Engineer: The target is an archaeal MoaD/ThiS family protein: MESIRITFKNPRRGEPITVEVGRNSKLEEAIRKAGYLPGGVVVLKGSRPVPHVERVEEGEYTLIEVASGG

The starting minibinder is: SKELIERNAKFFESEPPEIFRNLVEGKRGDLPRIVFAEMFGLSPDSPAFKKVLKKARKAARKIAKRKAKGESKEEQKEDIREFLADAREIVENQ

Co-folded model of the target and the binder:
């Protein structure tokens, strides 16, 4: 698998964003491709937060803005 | 729940302390607070979570004091580590 698809749902915005990253990419890269700064968001897989340095898993994540706009 | 505490410790170590403060302060409605409860496997309405949240908010105030003194982000995280030890005890007694 050369690349995987990651979908971010942001409850505050209502429009999911899908990005493609390499299968060994960190979550940080996917967050940036979706147009967010990693330091301003918390990203969940299901109900649990995922550190931005962790390798992405294909599928859907929820993105919670917590900093200035959070 | 021991795995949740360890996962939470790794998460907060990799994030700026402001992420912890924003999650527990609830400034952006209920969603961050609900997310915080789920991190410990607790209902946001449970007595156990009310105890956890009280401890977390105390830690957030201590972090704010460290930041005001000019302490580093790593030093600010000491209060998160102390909070997590308290939270582990509360969760394990449920």
């Amino acid at each position: 698998m050369e690349s995987i698809r990651i979908t971010f749902k942001n409850p505050r915005r209502g429009e999911p964003i899908t990005v493609e990253v390499g299968r060994n990419s960190k979550l940080e890269e996917a967050i940036r491709k979706a147009g967010y700064l990693p330091g301003g968001v918390v990203v969940l897989k299901g109900s649990r937060p995922v550190p931005h340095v962790e390798r992405v898993e294909e599928g859907e994540y929820t993105l919670i803005e917590v900093a200035s706009g959070g | 729940s021991k795995e949740l505490i360890e996962r939470n410790a790794k998460f907060f170590e990799s994030e700026p302390p402001e992420i912890f403060r924003n999650l527990v302060e609830g400034k952006r409605g209920d969603l961050p607070r609900i997310v915080f409860a789920e991190m410990f496997g607790l209902s946001p309405d449970s007595p156990a979570f009310k105890k956890v949240l009280k401890k977390a908010r105390k830690a957030a105030r201590k972090i704010a004091k460290r930041k005001a003194k000019g302490e580093s982000k790593e030093e600010q995280k000491e209060d998160i580590r102390e909070f997590l030890a308290d939270a582990r005890e509360i969760v394990e007694n449920q």

Analyst: Every structure and binding effect here is a computed prediction, not a measurement.

Engineer: What does E15→K + I19→L + R28→M do to the binder?

Analyst: Predicted binding is reduced, so the starting design remains the incumbent. In that design, loop residue E15 hydrogen-bonds to target H52, I19 in helix 2 rests on target G39, and loop residue R28 touches target S68. The mutant has no reliable placement on the target, and the three effects cannot be separated.

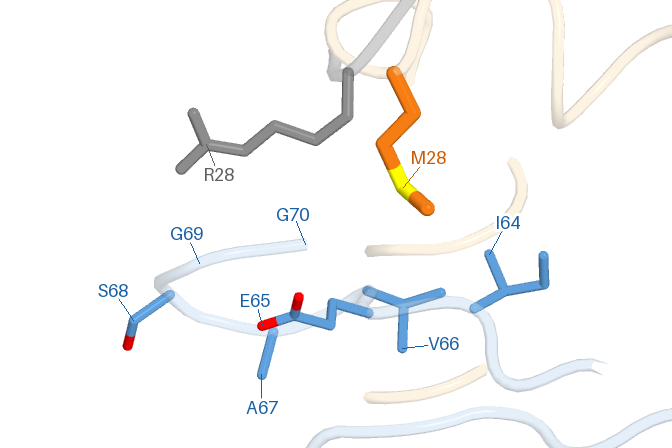
R28→M overlaid on the earlier pose, with the old side chain gray, the new one orange and target residues I64 through G70 blue. The close-ups each come from a single predicted structure, whose polar contacts are dashed; only those that persist from model to model count as bonds in the text.

Engineer: How about E13→L + E15→Q?

Analyst: The calculation favors it, and it becomes the incumbent. Binder position 13, in helix 1, makes no lasting target contact with either side chain. Q15 lies against target P51 and H52 and hydrogen-bonds to the H52 backbone. Glutamine's neutral amide can donate hydrogen bonds as well as accept them, which may suit this loop, though neither mutation is tested alone.

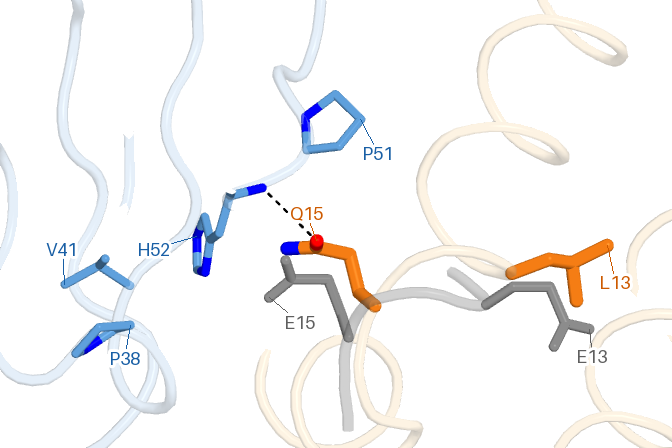
E15→Q and E13→L, with target P38, V41, P51 and H52.

Engineer: What happens with F11→M + P32→F?

Analyst: Predicted binding is greatly reduced. The binder's F11, in helix 1, covers target V42, P49, V50 and P51, while P32 in helix 3 meets target V66. No dependable complex emerges for the mutant. Methionine may be a poor substitute for a flat ring against prolines, or phenylalanine may crowd the space at 32.

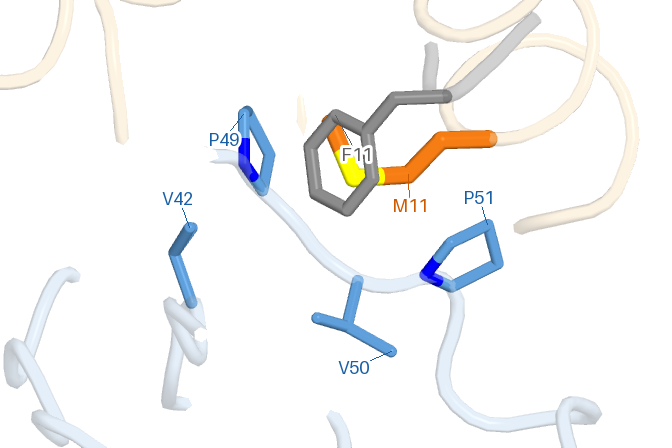
F11→M beside target V42, P49, V50 and P51.

Engineer: And V35→I + M39→S, both in helix 3?

Analyst: That pair is strongly disfavored. The incumbent sets V35 against target L44 and I64, and M39 against target P49. The new contacts are uncertain, but serine is probably too short and polar to replace methionine, and isoleucine's extra carbon may fit poorly.

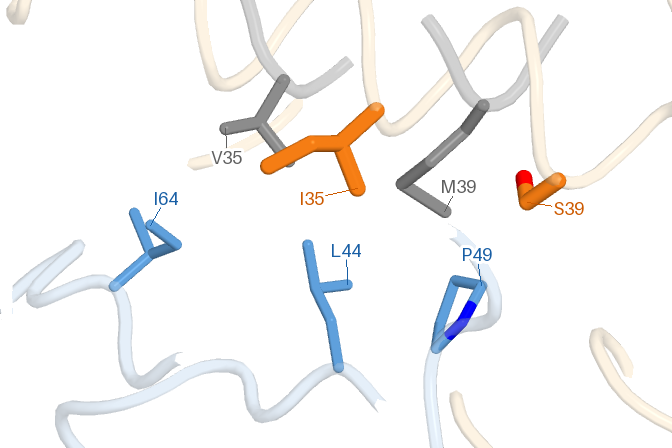
V35→I and M39→S, with target L44, P49 and I64.

Engineer: What comes of R7→N + I19→H + R28→H?

Analyst: A large reduction in predicted binding. In the incumbent, R7 of helix 1 touches target R48, I19 covers target G39, and R28 runs along target V66, A67 and S68. The mutant cannot be placed reliably. A polar ring at 19 could spoil the close fit against glycine, but any of the three may contribute.

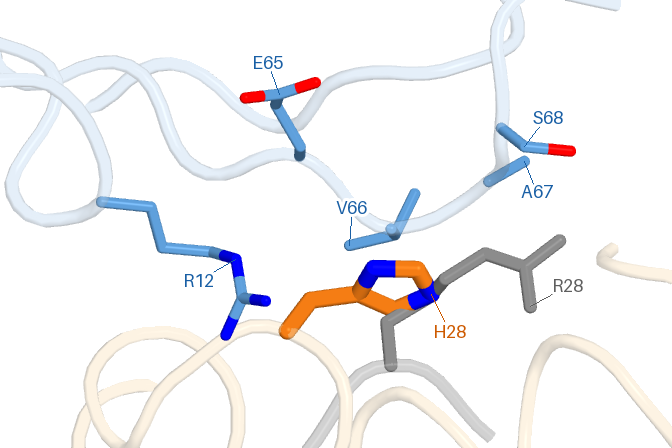
R28→H overlaid on the earlier pose, near target R12 and E65 through S68.

Engineer: What about I19→W alone?

Analyst: The calculation strongly disfavors it. The binder's isoleucine contact with target G39 gives way to an uncertain binding arrangement. Glycine lets a neighbor approach the target backbone closely, so tryptophan's large ring system plausibly has too little room.

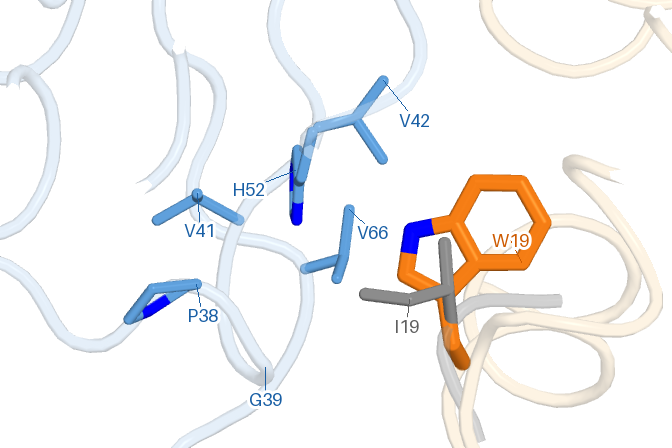
I19→W among target G39, V41, V42 and their neighbors.

Engineer: How does F11→I + R28→A + V35→F fare?

Analyst: Predicted binding is sharply reduced, with no trustworthy bound structure. The mutations alter three contact patches: the binder's F11 on target V42 and P49 through P51, its R28 on target V66 through S68, and its V35 on target L44 and I64. Lost surface at the first two or added bulk at the third could be responsible.

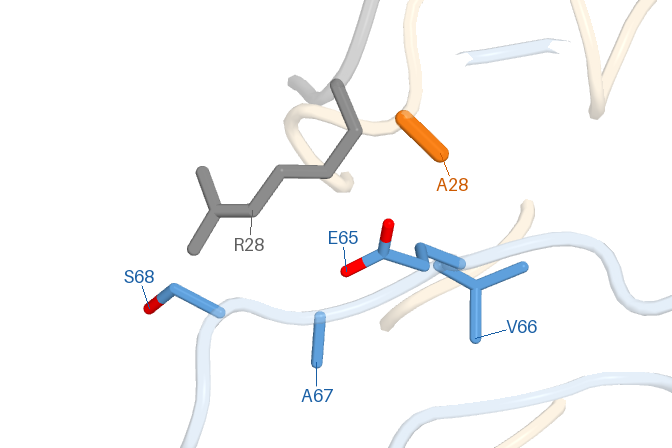
R28→A superimposed on the earlier pose, beside target E65 through S68.

Engineer: Take R7→K + I19→E + R28→F.

Analyst: It is heavily disfavored, and its position on the target is unresolved. Lysine keeps the positive charge at binder position 7, while phenylalanine replaces a flexible chain at 28 with a rigid ring. Glutamate puts a charge where I19 covers target G39. Burying that charge is probably costly, although this design does not isolate it.

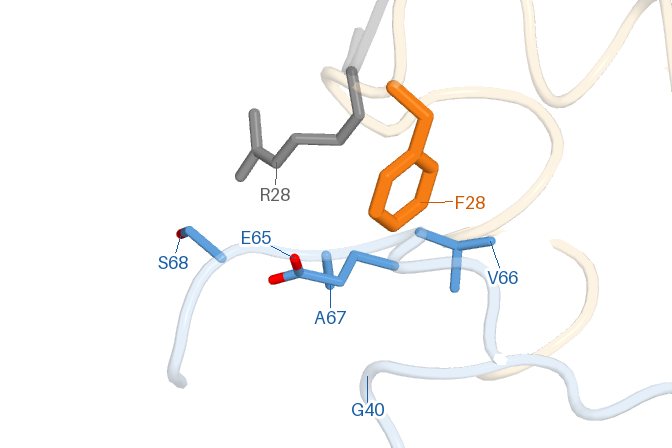
R28→F overlaid on the earlier pose, with target G40 and E65 through S68.

Engineer: What does I19→W + L31→E give?

Analyst: Greatly reduced predicted binding, without a clear docking arrangement. Tryptophan at 19 is already disfavored alone, so the cost of the second mutation is unknown. The binder's L31, in helix 3, sits against target P11 and I64, a nonpolar patch unlikely to welcome a carboxylate.

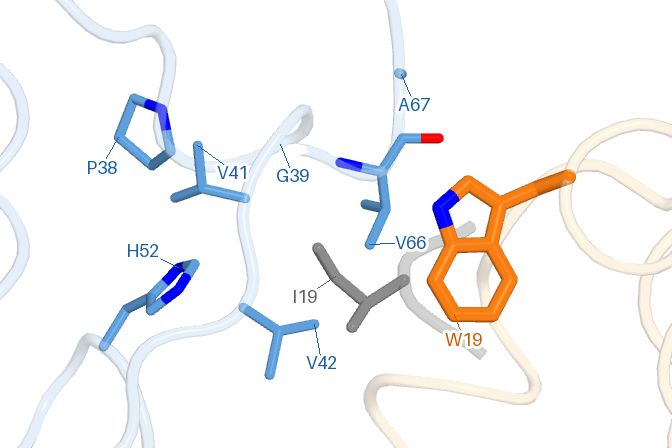
I19→W laid onto the earlier pose, near target G39, V42 and V66.

Engineer: And R28→M by itself?

Analyst: Predicted binding is improved, making this the incumbent. M28 keeps arginine's contacts with target V66, A67 and S68 and adds target R12 and E65. Elsewhere, binder N8 gains a contact with target P49. Methionine is long and flexible but uncharged, so it probably follows this loop without the repulsion arginine faces near target R12. The same mutation appears in the disfavored E15→K + I19→L + R28→M, which shows how a group can conceal a useful member.

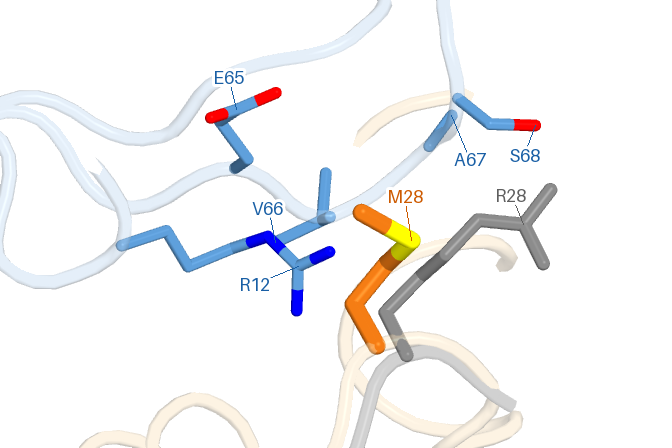
R28→M with target R12, E65, V66, A67 and S68.

Engineer: How about I19→V + L31→Y + V35→A?

Analyst: The calculation disfavors it by a wide margin and gives no reliable complex. Valine shortens the binder side chain facing target G39, and alanine trims the one facing target L44 and I64. Tyrosine adds bulk by target P11 and I64. Gaps, crowding or both could result.

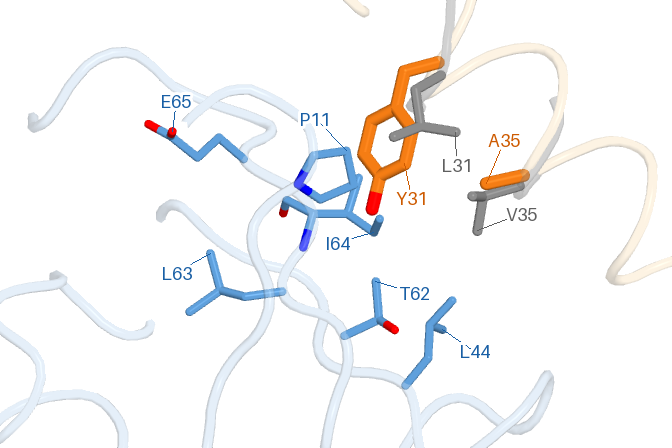
L31→Y and V35→A overlaid on the earlier pose, near target P11, L44 and I64.

Engineer: What is the effect of E38→A in helix 3?

Analyst: Predicted binding is greatly reduced. Neither glutamate nor alanine at this binder position holds a steady target contact, although binder M28 loses touch with target S68. The contacts do not explain so large an effect.

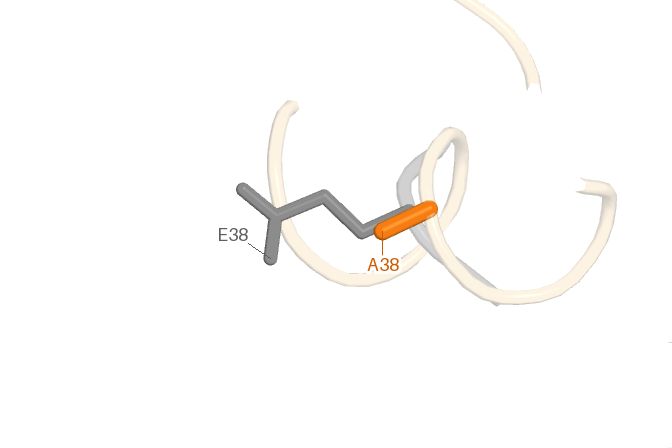
E38→A, with no target residue close enough to be drawn.

Engineer: What about L4→I + I19→L?

Analyst: It is strongly disfavored. Binder position 4, in helix 1, has no consistent target contact before or after. L19 keeps target G39 and also reaches V41 and V42, but binder V35 loses target I64. Leucine's different branching may shift how the binder sits, so touching more residues locally need not help overall.

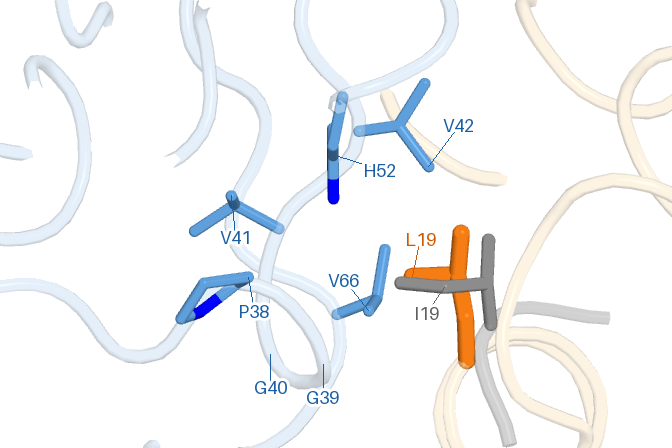
I19→L with target P38 through V42, H52 and V66.

Engineer: And I19→L + A68→K?

Analyst: Predicted binding is again much reduced, this time with no credible placement. The binder's A68 lies in helix 4 and has no regular target contact. Disturbing the fit of binder I19 on target G39 is the more direct explanation, though an indirect effect of lysine remains possible.

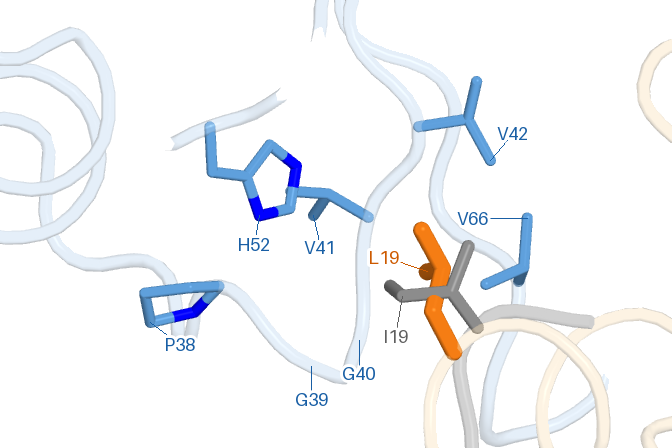
I19→L near target G39, V41, V42 and H52.

Engineer: What does I19→L do on its own?

Analyst: The calculation strongly disfavors it. Binder residue 19 trades target G39 for V42. Meanwhile, binder Q15 loses its hydrogen bond to the target H52 backbone, and binder M28 loses target A67 and S68. In this background, moving one methyl branch appears enough to unsettle both loop contacts.

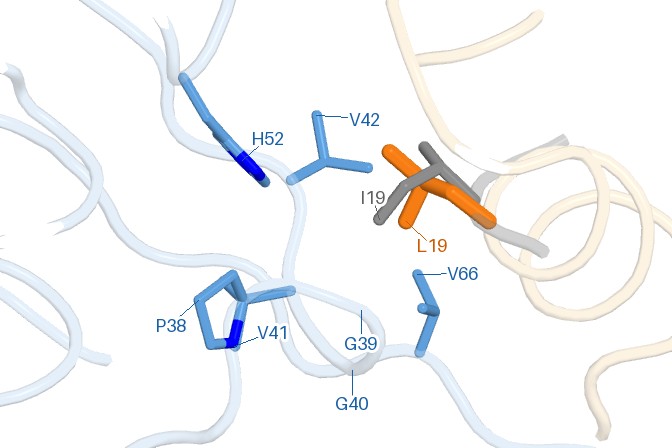
I19→L alongside target G39, V42, H52 and V66.

Engineer: How does I19→L + I63→V compare?

Analyst: Predicted binding falls far below the incumbent's. L19 touches target G39, V41 and V42, while binder position 63, in helix 4, has no stable target contact in either form. Trimming that side chain evidently does not offset the leucine.

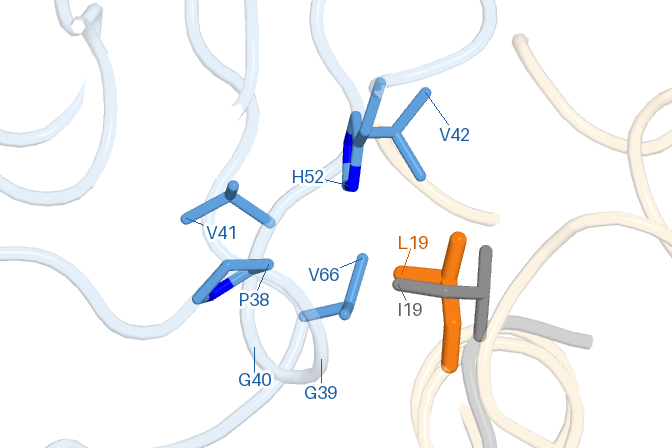
I19→L with target P38, G39, V41 and V42.

Engineer: What about K10→A + F12→L + I19→L?

Analyst: This design is favored and becomes the incumbent. L19 again trades target G39 for V42, while binder F11 regains a contact with target V42 and binder R7 leaves target R48. Positions 10 and 12, in helix 1, have no steady target contact before or after. Since I19→L alone is strongly disfavored, one or both must change how it is tolerated. Perhaps a smaller residue at 12 lets the binder's helices settle around leucine, but that is an inference.

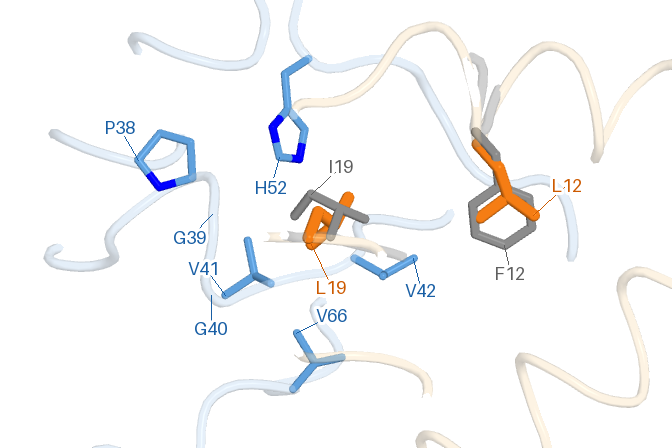
I19→L and F12→L, with target P38 through V42, H52 and V66.

Engineer: What follows from L19→V + L31→N?

Analyst: Predicted binding is greatly reduced, and the bound arrangement is uncertain. Valine may be too short to reach target V42 as binder L19 does. Asparagine brings a polar amide to the spot where binder L31 meets target P11 and I64. Either could weaken the nonpolar packing.

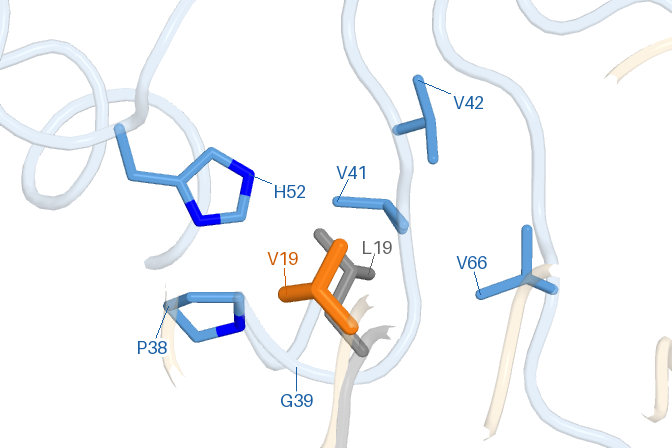
L19→V overlaid on the earlier pose, near target G39, V41 and V42.

Engineer: And Q15→E + L19→I + M28→R?

Analyst: Restoring those starting residues is strongly disfavored, leaving no dependable complex. The incumbent's Q15 hydrogen-bonds to target H52, including its backbone, L19 meets target V42, and M28 spans target R12 and E65 through S68. Glutamate gives up a hydrogen-bond donor, and arginine returns a positive charge near target R12. Isoleucine may also fit less well with the altered helix 1, though the effects are not separable.

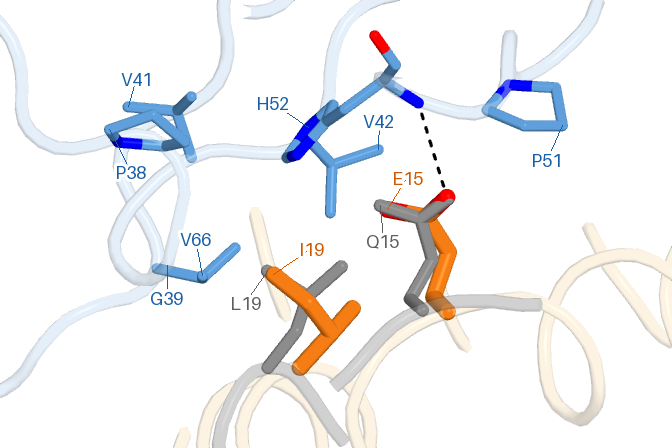
L19→I and Q15→E, with target G39, V42, P51 and H52.

Engineer: Which design is best overall?

Analyst: The one carrying K10→A + F12→L + E13→L + E15→Q + I19→L + R28→M. Its predicted binding is greatly improved over the start, and its interface is modeled with confidence.

Its sequence is: SKELIERNAAFLLSQPPELFRNLVEGKMGDLPRIVFAEMFGLSPDSPAFKKVLKKARKAARKIAKRKAKGESKEEQKEDIREFLADAREIVENQ

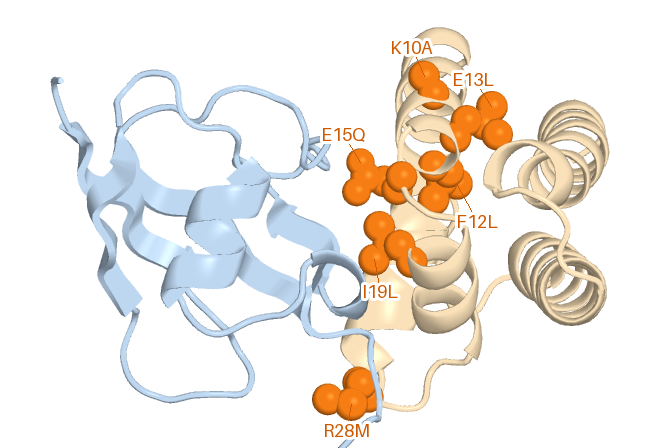
The final complex, with the target pale blue, the binder pale orange and side chains that differ from the start as orange spheres.

Engineer: What does this target want from a binder?

Analyst: The predictions favor a closely fitted, mostly nonpolar face with neutral hydrogen-bonding groups. The binder's aromatic F11 covers target V42 and P49 through P51, with binder N8 and M39 also meeting P49. Its L31, P32 and V35 gather around target I64, and its N22 and L23 meet target V66, with N22 also hydrogen-bonding to the target G39 backbone. These positions are either unchanged or mutated only in groups, so their individual preferences remain tentative.

The clearest single gain is flexible, uncharged methionine at binder position 28, near target R12. Glutamine at 15 appears to suit target H52. Position 19 favors a medium aliphatic side chain matched to its surroundings: isoleucine originally, and leucine only alongside K10→A + F12→L.

The predictions argue against tryptophan at 19 and, less directly, against charged or polar residues at 19 and 31, losing the ring at 11, or resizing 32, 35 and 39. They also favor keeping binder E38 over alanine, even though it has no steady target contact in the best design.